Interviewer: The target is the DUF7344 domain-containing protein from Halobellus.
Target sequence: MVYSRNGADSSAERREDSEQLADDQLYQALASRTRRRLLFFLLDEKESTVETVATVLAGWNADETGSMSTAADRDKILLELSHNHLPRLEEAGLLSYDRQGGDLRIERLDPLLAALVSKSVDSERMPES
Starting antibody Fv, VH and VL, each chain numbered sequentially: VH: QVQLTESGPGLVAPSQSLSITCTVSGFSLTGYGLHWVRQPPGKGLEWLVVIRTSGKKYYNSALKSRLSISKDNSKSQVFLKMNSLQTDDTAMYYCARSLRHPYWGQGTTLTVSS VL: DIELTQSPATLSVTPGDSVSLSCRASQSVYANLHWYQQKSHESPRLLIKYIILLDSGIPSRFSGSGSGTDFTLSINSVETEDFGMYFCQQDQSHPYTFGGGTKLEIK
Both the structures and the binding outcomes discussed here are computed, not measured. The first variant is VH G31L + VL A31S + VL D91K + VL Q92E. What do the old residues do?

Designer: Gly31, in CDR-H1, only grazes the target's Phe41, Val56 and Trp60. VL Ala31, in CDR-L1, sits against Pro111. In CDR-L3, Asp91 pairs with Lys46 but lies near Asp44, another acid, and Gln92 has no steady contact. The variant is predicted to strengthen binding by a large margin, so all four mutations carry forward as the new reference. Leu31 now packs against Val56, Gly59 and Trp60, and VL Ser31 stays on Pro111. Lys91 forms a salt bridge with Asp44, and Glu92 forms one with Arg108. A likely reason is better charge matching in CDR-L3, with added hydrophobic contact from Leu31, though the four are not separated.

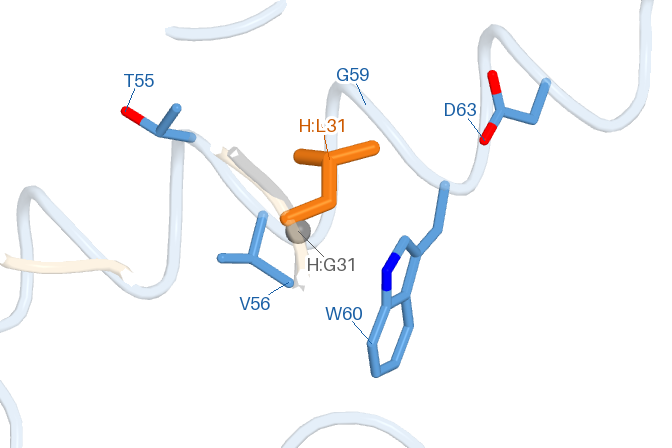
VH G31L, with the old side chain in gray, the new one in orange and target residues, including Val56, Gly59 and Trp60, in blue. The close-ups each come from a single predicted structure, whose polar contacts are dashed; only those that persist from model to model count as bonds in the text.

Interviewer: Next comes VH L31Y + VH Y32S + VH R100I + VL Y50R. What is being replaced?

Designer: Leu31 has the contacts just described, and its neighbour Tyr32 packs against Trp60. Arg100, in CDR-H3, covers Phe40, Trp60 and Met126 but sits near Arg37, a like charge. VL Tyr50, in CDR-L2, lies on Leu43, Ala114 and Ser118. By the model, this variant is less likely to bind than the reference, which stands. Tyr31 keeps its neighbours and adds a hydrogen bond to Asp63, but Ser32 has no steady contact, Ile100 retains only Phe40, and Arg50 loses Ser118. Serine is too small to replace an aromatic ring beside Trp60, which may be part of the cost.

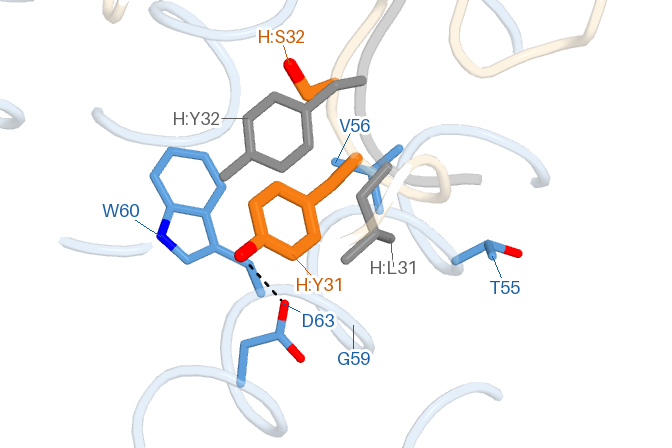
VH L31Y and Y32S near target residues Val56, Gly59, Trp60 and Asp63.

Interviewer: And VH S54D + VH R100T?

Designer: Ser54, in CDR-H2, makes only slight contact with Thr52. Arg100 is still the residue near Arg37. This pair is predicted to strengthen binding, and both mutations join the reference. Thr100 keeps Phe40 and gains a hydrogen bond to Ser118, while Asp54 touches Thr52 as lightly as before. Nearby, VH Arg52 trades its salt bridge with Asp44 for one with Glu47, keeping the one with Glu45. Removing a positive charge from beside Arg37 probably helps, but the pair was only tried together.

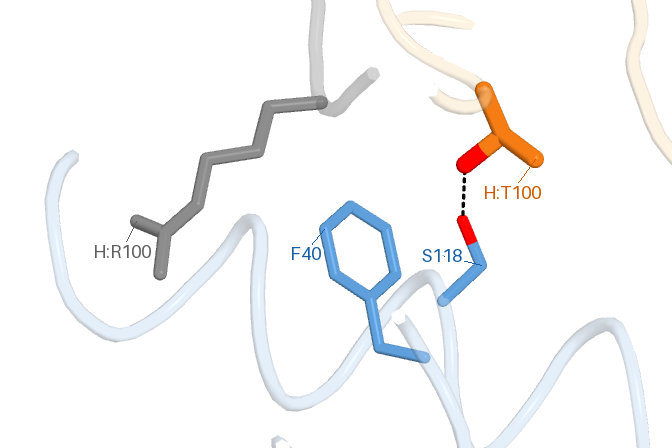
VH R100T, with the old binder laid onto the new pose, beside target residues Phe40 and Ser118.

Interviewer: Now VH R52D + VH L99F. That reverses a charge.

Designer: It does. Arg52 forms salt bridges with Glu45 and Glu47 and hydrogen bonds to the backbone of both. Leu99, in CDR-H3, packs among Phe40, Phe41, Asp44 and Trp60, and its own backbone bonds to Asp44. The model sees no real difference in binding, so the reference is unchanged. Phe99 reproduces all of leucine's contacts. Asp52 ends up close to Glu45, a like charge, yet VH Thr53 gains hydrogen bonds to Glu45. Those new bonds may offset the lost salt bridges, but the contacts don't settle it.

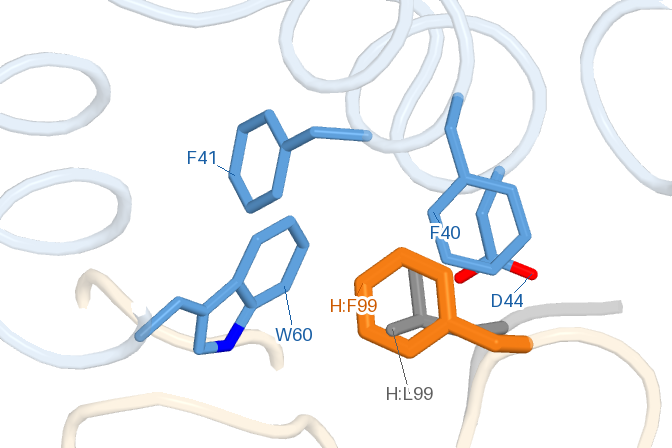
VH L99F among target residues Phe40, Phe41, Asp44 and Trp60.

Interviewer: The same CDR-H3 position changes again in VH L99H + VL L53V. What does Leu53 contribute?

Designer: It sits in CDR-L2 against Ala115, Ser118 and Lys119, while Leu99 fills the pocket we just discussed. Together the mutations are predicted to weaken binding, and neither is kept. His99 stays on the aromatic residues but no longer packs on Asp44. Val53 reaches only Ala115, and Arg52 loses its contacts with Glu47. The smaller valine plausibly covers less surface, though the variant can't divide the blame.

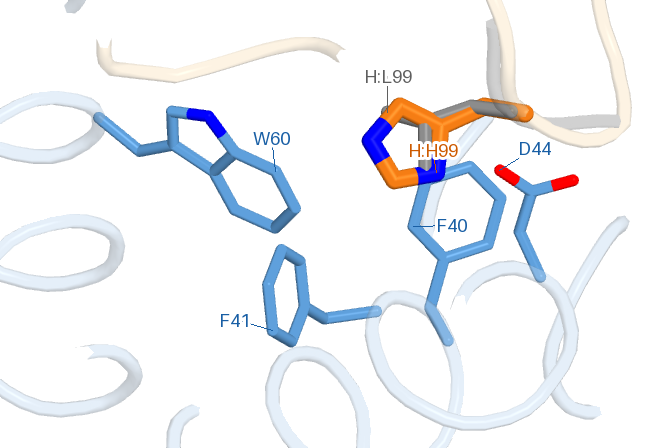
VH L99H among target residues Phe40, Phe41, Asp44 and Trp60.

Interviewer: What about VH L31Q + VH T53S + VH L99S + VL K91D?

Designer: Leu31 and Leu99 both make hydrophobic contacts, Thr53 only brushes Phe41, Glu45 and Thr52, and Lys91 holds its salt bridge with Asp44. This variant is less likely to bind, by the model, and the reference remains. Gln31 keeps only Trp60, Ser99 makes little contact with anything but Asp44, and Asp91 brings back a negative charge near Asp44 while pairing with Lys46. Ser53 is about as lightly placed as threonine was. Swapping two greasy side chains for polar ones is a reasonable suspect, alongside the returning like charge.

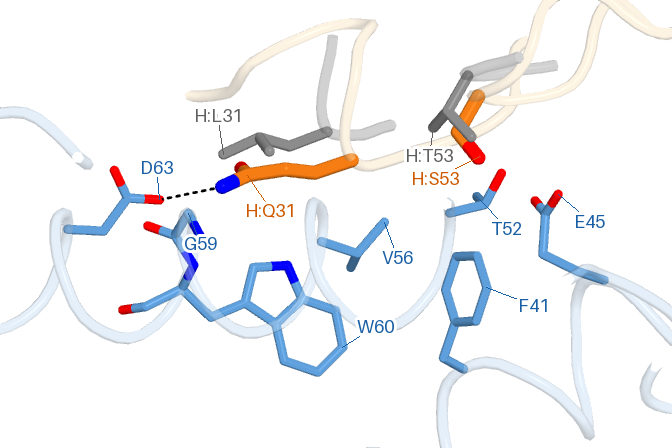
VH L31Q and T53S near target residues Phe41, Glu45, Val56 and Trp60.

Interviewer: VH T53S returns, this time with VH H101F. What does His101 touch?

Designer: Very little: a slight contact with Asp122, in CDR-H3. Thr53 is as marginal as before. The prediction is stronger binding, so both mutations enter the reference. Oddly, neither new side chain shows why. Ser53 only skims Thr52 and Val56, and Phe101 has no steady target contact. The gains are next door: VH Tyr32 now hydrogen-bonds to Trp60, and Asp54 bonds to and packs against Thr52, while Thr100 loses its bond to Ser118. The improvement may come through those neighbours, but that is only an inference.

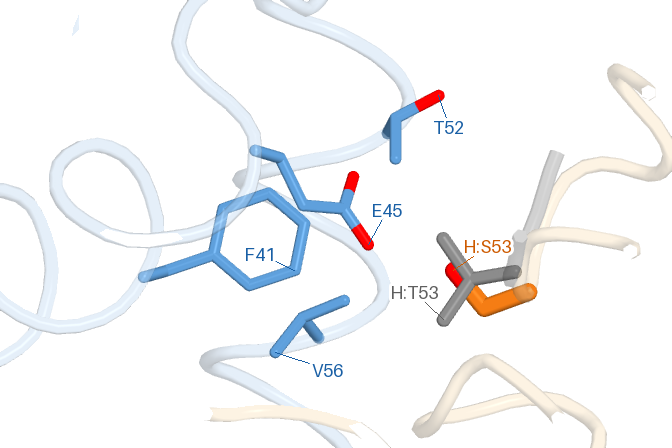
VH T53S near target residues Phe41, Glu45, Thr52 and Val56.

Interviewer: Then VH L99V + VL E92Q, two modest-looking changes.

Designer: Leu99 still fills its hydrophobic site, and Glu92 has its salt bridge with Arg108. The predicted loss of binding is large, and the reference holds. The model reaches no trustworthy placement, so there are no new contacts to interpret. Glutamine does lack the charge that pairs with Arg108, and valine is smaller than leucine; either could matter.

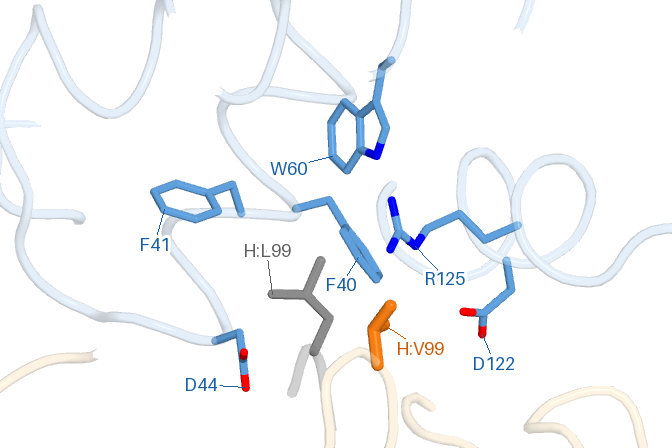
VH L99V near target residues Phe40, Phe41, Asp44 and Trp60.

Interviewer: How does VH D54R + VL Y50K compare?

Designer: Asp54 bonds to and packs on Thr52; Tyr50 rests on Leu43, Ala114 and Ser118. Here too the model is much less inclined to expect binding, and both mutations are dropped. Arg54 still packs on Thr52 but loses the hydrogen bond. Lys50 touches its surroundings only loosely, and Leu99 comes away from Phe41. Arg52 gains a salt bridge with Asp44 but loses its hydrogen bonds to the backbone of Glu45 and Glu47. Lysine has no aromatic ring to cover this patch, which likely contributes.

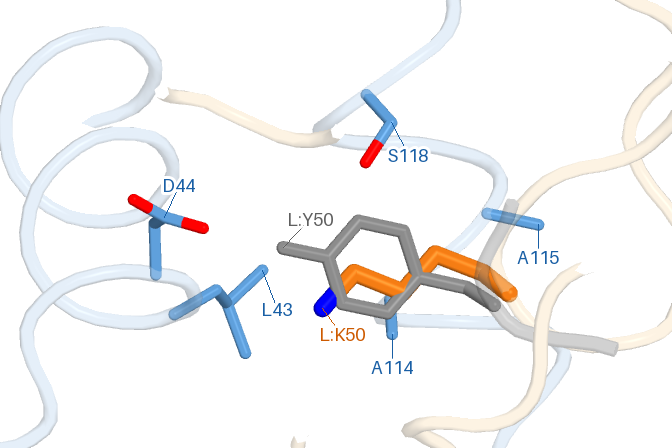
VL Y50K near target residues Leu43, Ala114, Ala115 and Ser118.

Interviewer: VH R52Y + VH L99W puts two aromatic residues in. What are they replacing?

Designer: Arg52's salt bridges and backbone hydrogen bonds at Glu45 and Glu47, and Leu99's hydrophobic contacts. The variant is predicted to weaken binding, leaving the reference as it was. Trp99 matches every contact leucine made. Tyr52 only packs on Glu45, but the earlier R52D also gave up the salt bridges without a predicted penalty, so that loss alone doesn't explain the result. Tyr32 also loses its contacts with Trp60, which may be the more telling change.

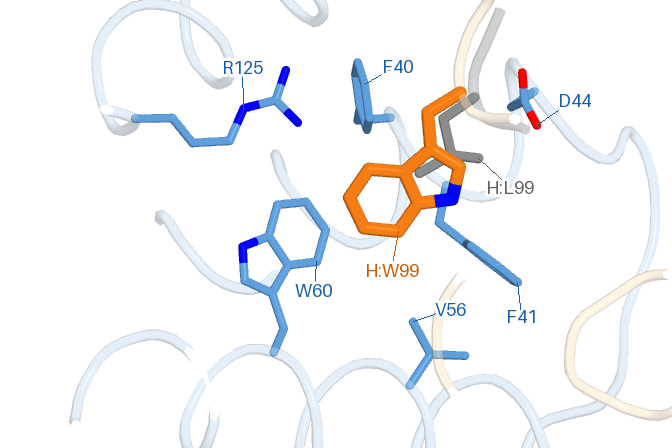
VH L99W near target residues Phe40, Phe41, Asp44 and Trp60.

Interviewer: The light chain takes four mutations in VL S31P + VL Y50M + VL K91A + VL Y96V. What is at stake?

Designer: Ser31 packs on Pro111, Tyr50 covers Leu43, Ala114 and Ser118, and Lys91 pairs with Asp44. Tyr96, in CDR-L3, makes slight contact with Asp44. Binding is predicted to be far weaker, and none of the four is adopted. The modelled pose is too uncertain to read contacts from. Alanine cannot supply lysine's charge opposite Asp44, but with four changes at once no single culprit emerges.

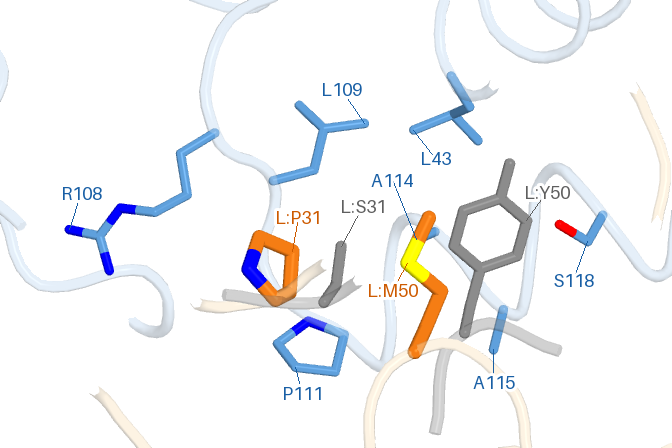
VL Y50M and S31P near target residues Leu43, Pro111, Ala114 and Ser118.

Interviewer: What if VL Ser31 becomes larger instead, in VL S31Y + VL I52T?

Designer: Ser31 has only Pro111, while Ile52, in CDR-L2, packs on Leu112 and Ala115. The prediction is essentially level with the reference, so nothing is carried over. Tyr31 spreads across Leu43, Leu109, Pro111 and Ala114 and hydrogen-bonds to the backbone of Leu109. Against that, Thr52 barely reaches Ala115, and Tyr50, Ile51 and Leu53 each lose a contact. The larger tyrosine's gains may simply be cancelled by those losses.

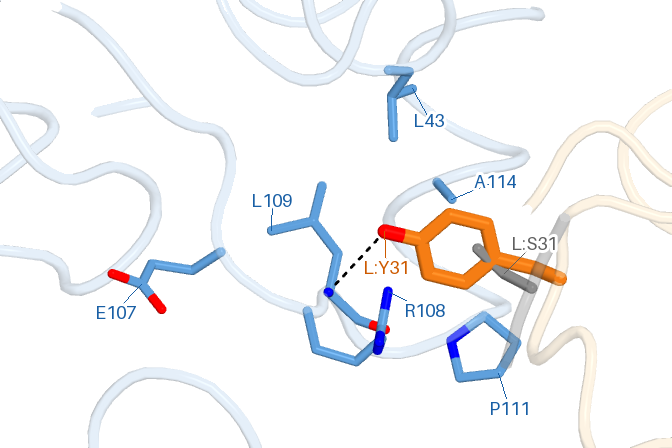
VL S31Y near target residues Leu43, Leu109, Pro111 and Ala114.

Interviewer: Consider VH Y58L + VL N32R + VL K91F + VL Y96D.

Designer: Tyr58, in CDR-H2, hydrogen-bonds to Glu47. VL Asn32, in CDR-L1, lightly touches Leu43 and Lys46, Lys91 has its salt bridge with Asp44, and Tyr96 contributes little. By the model this variant is about as likely to bind as the reference, which is retained. Leu58 and Asp96 have no steady contacts, and Phe91 keeps only a backbone hydrogen bond to Lys46. Meanwhile Arg32 packs on Lys46 and bonds to the backbone of Leu43, and VH Lys56 forms a salt bridge with Glu47. That new charge pairing may make up for some of what is lost.

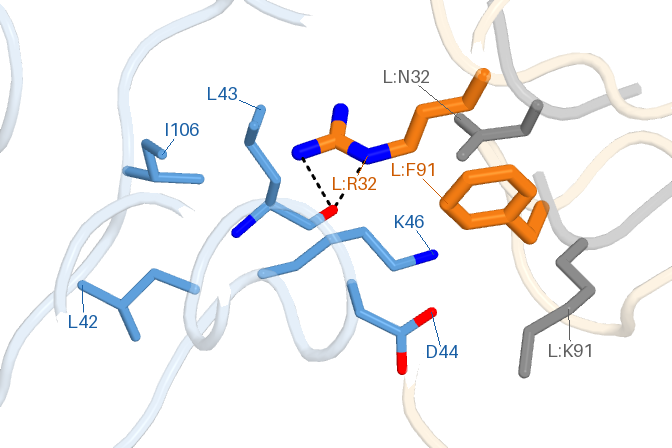
VL N32R and K91F near target residues Leu43, Asp44 and Lys46.

Interviewer: Lys56 is itself changed in VH K56S + VL E92P. What does it do in the reference?

Designer: It makes only slight contact with Glu47, whereas Glu92 has the salt bridge with Arg108. The variant is much less likely to bind, by the model, and the reference is kept. No reliable pose comes out, so the contacts can't explain the drop. Proline, like the glutamine tried earlier, has no charge to offer Arg108, which is one plausible factor.

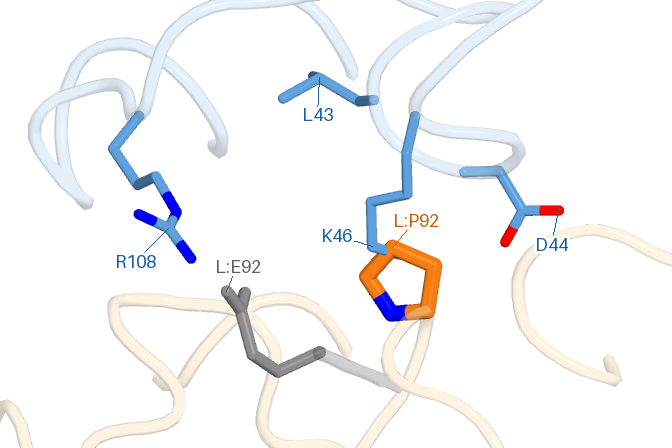
VL E92P, with the variant laid onto the earlier design's pose, near target residues Lys46 and Arg108.

Interviewer: Back to CDR-H3 with VH L99Y + VL Y50L. Which contacts are in play?

Designer: Leu99's group of Phe40, Phe41, Asp44 and Trp60, plus its backbone bond to Asp44, and Tyr50's contacts with Leu43, Ala114 and Ser118. Predicted binding hardly moves, and the reference stays put. Tyr99 holds the whole group and adds Glu45, though the backbone bond goes. Leu50 keeps only Ala114. A large aromatic side chain at 99 can probably still cover the hydrophobic site, perhaps balancing the thinner contact at 50.

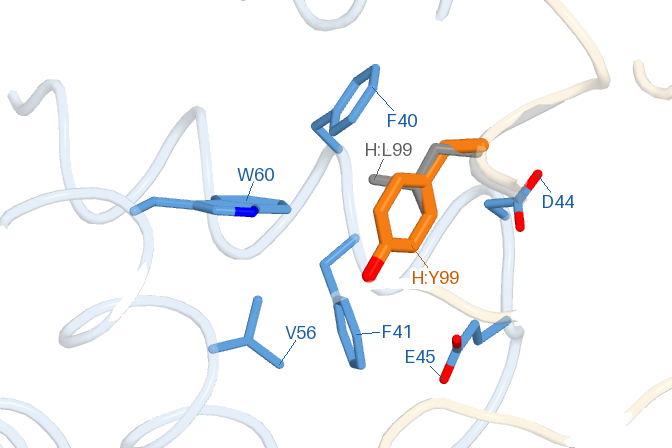
VH L99Y near target residues Phe40, Phe41, Asp44, Glu45 and Trp60.

Interviewer: And a charge there, in VH L99E + VL Y30W?

Designer: Leu99 is as before; Tyr30, in CDR-L1, packs on Arg108. This pair is predicted to weaken binding severely, so the reference is untouched. Trp30 still packs on Arg108, but Glu99 keeps only Phe40 and Asp44. Tyr32 loses its contacts with Trp60, and Asp54 its bond to Thr52. VL Ser31 does gain a bond to the backbone of Leu109. A negative side chain beside Asp44 is likely unfavorable.

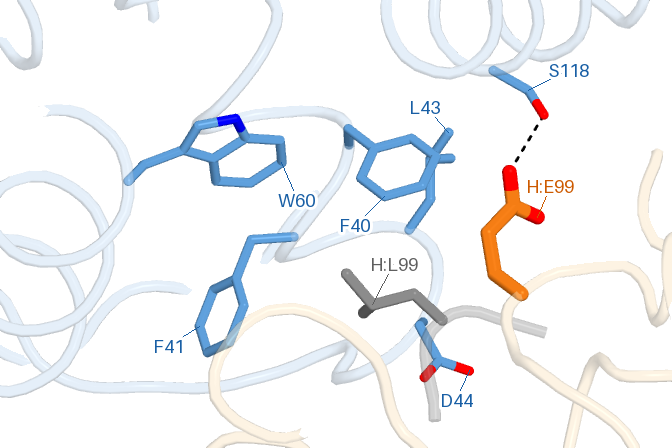
VH L99E near target residues Phe40, Phe41, Asp44 and Trp60.

Interviewer: Now VH Y32H + VH Y58F + VL Y30L + VL K49Q. What do these four residues hold?

Designer: Tyr32 packs on Trp60 and hydrogen-bonds to both Trp60 and Arg125. Tyr58 bonds to Glu47, and Tyr30 packs on Arg108. VL Lys49, a framework residue, bonds to Ser118 and forms a salt bridge with Asp122. Binding is predicted to fall sharply, and the reference survives. Again the model offers no dependable pose. Glutamine cannot replace lysine's charge opposite Asp122, a likely cost, but the four losses can't be ranked.

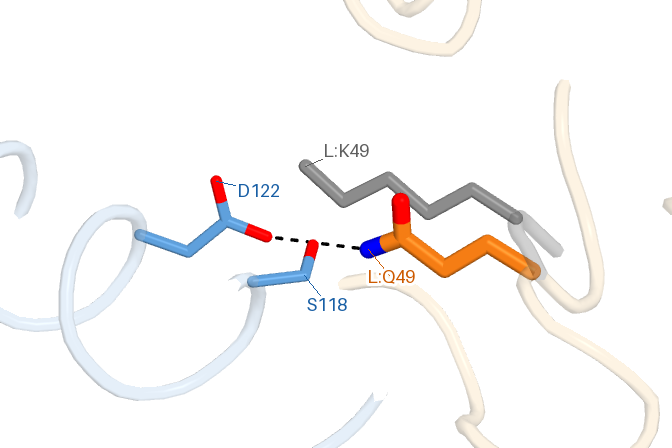
VL K49Q near target residues Ser118 and Asp122.

Interviewer: With every variant covered, which design leads?

Designer: The one reached with VH T53S + VH H101F. Relative to the start it carries VH G31L, T53S, S54D, R100T and H101F, and VL A31S, D91K and Q92E. It is predicted to bind far more strongly than the starting design, though whether it really binds is unknown.
Final design, VH and VL: VH: QVQLTESGPGLVAPSQSLSITCTVSGFSLTLYGLHWVRQPPGKGLEWLVVIRSDGKKYYNSALKSRLSISKDNSKSQVFLKMNSLQTDDTAMYYCARSLTFPYWGQGTTLTVSS VL: DIELTQSPATLSVTPGDSVSLSCRASQSVYSNLHWYQQKSHESPRLLIKYIILLDSGIPSRFSGSGSGTDFTLSINSVETEDFGMYFCQQKESHPYTFGGGTKLEIK

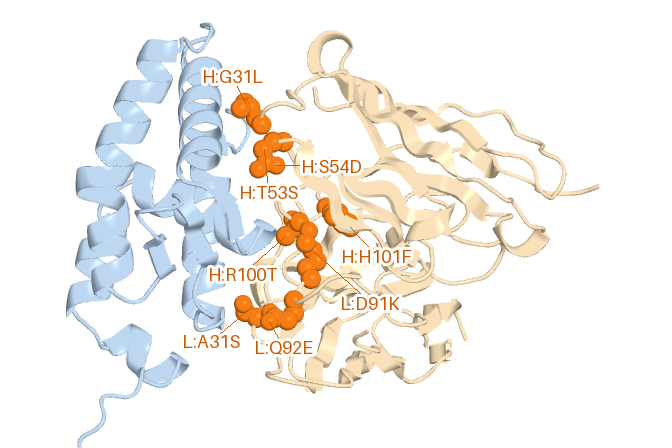
The whole final complex, with the target in pale blue, the binder in pale orange and side chains that differ from the start as orange spheres.

Interviewer: What does this target want from a binder?

Designer: The predictions favor hydrophobic cover on the heavy-chain side and matched charges around it. At VH 99, leucine works against Phe40, Phe41 and Trp60. Phenylalanine and tyrosine appear in variants that hold level, while histidine, serine, valine, tryptophan and glutamate all appear in weaker ones. VH 31 favors leucine over glycine, tyrosine or glutamine, and VH 32 favors tyrosine beside Trp60; these too were tested only in combinations.

For charge, the predictions favor a positive residue at VL 49 facing Asp122 and a negative one at VL 92 facing Arg108. At VL 91, lysine suits Asp44 and aspartate looks poor, yet phenylalanine sits in a level variant, so the salt bridge may not be essential. VH Arg52 pairs well with Glu45 and Glu47, but its replacement by aspartate also came out level, so its importance is unsettled.

On the light chain, VL Tyr50 covers Leu43, Ala114 and Ser118. Leucine there was tolerated in one pairing, while arginine, lysine and methionine came with weaker predictions. VL 30 favors tyrosine against Arg108, and VL 31 accepts serine or tyrosine but perhaps not proline.

What to avoid, then, is like charge near Asp44 or Arg37, and small or polar side chains where the target shows its aromatic residues. Because every variant combined mutations, these are leanings to test one at a time.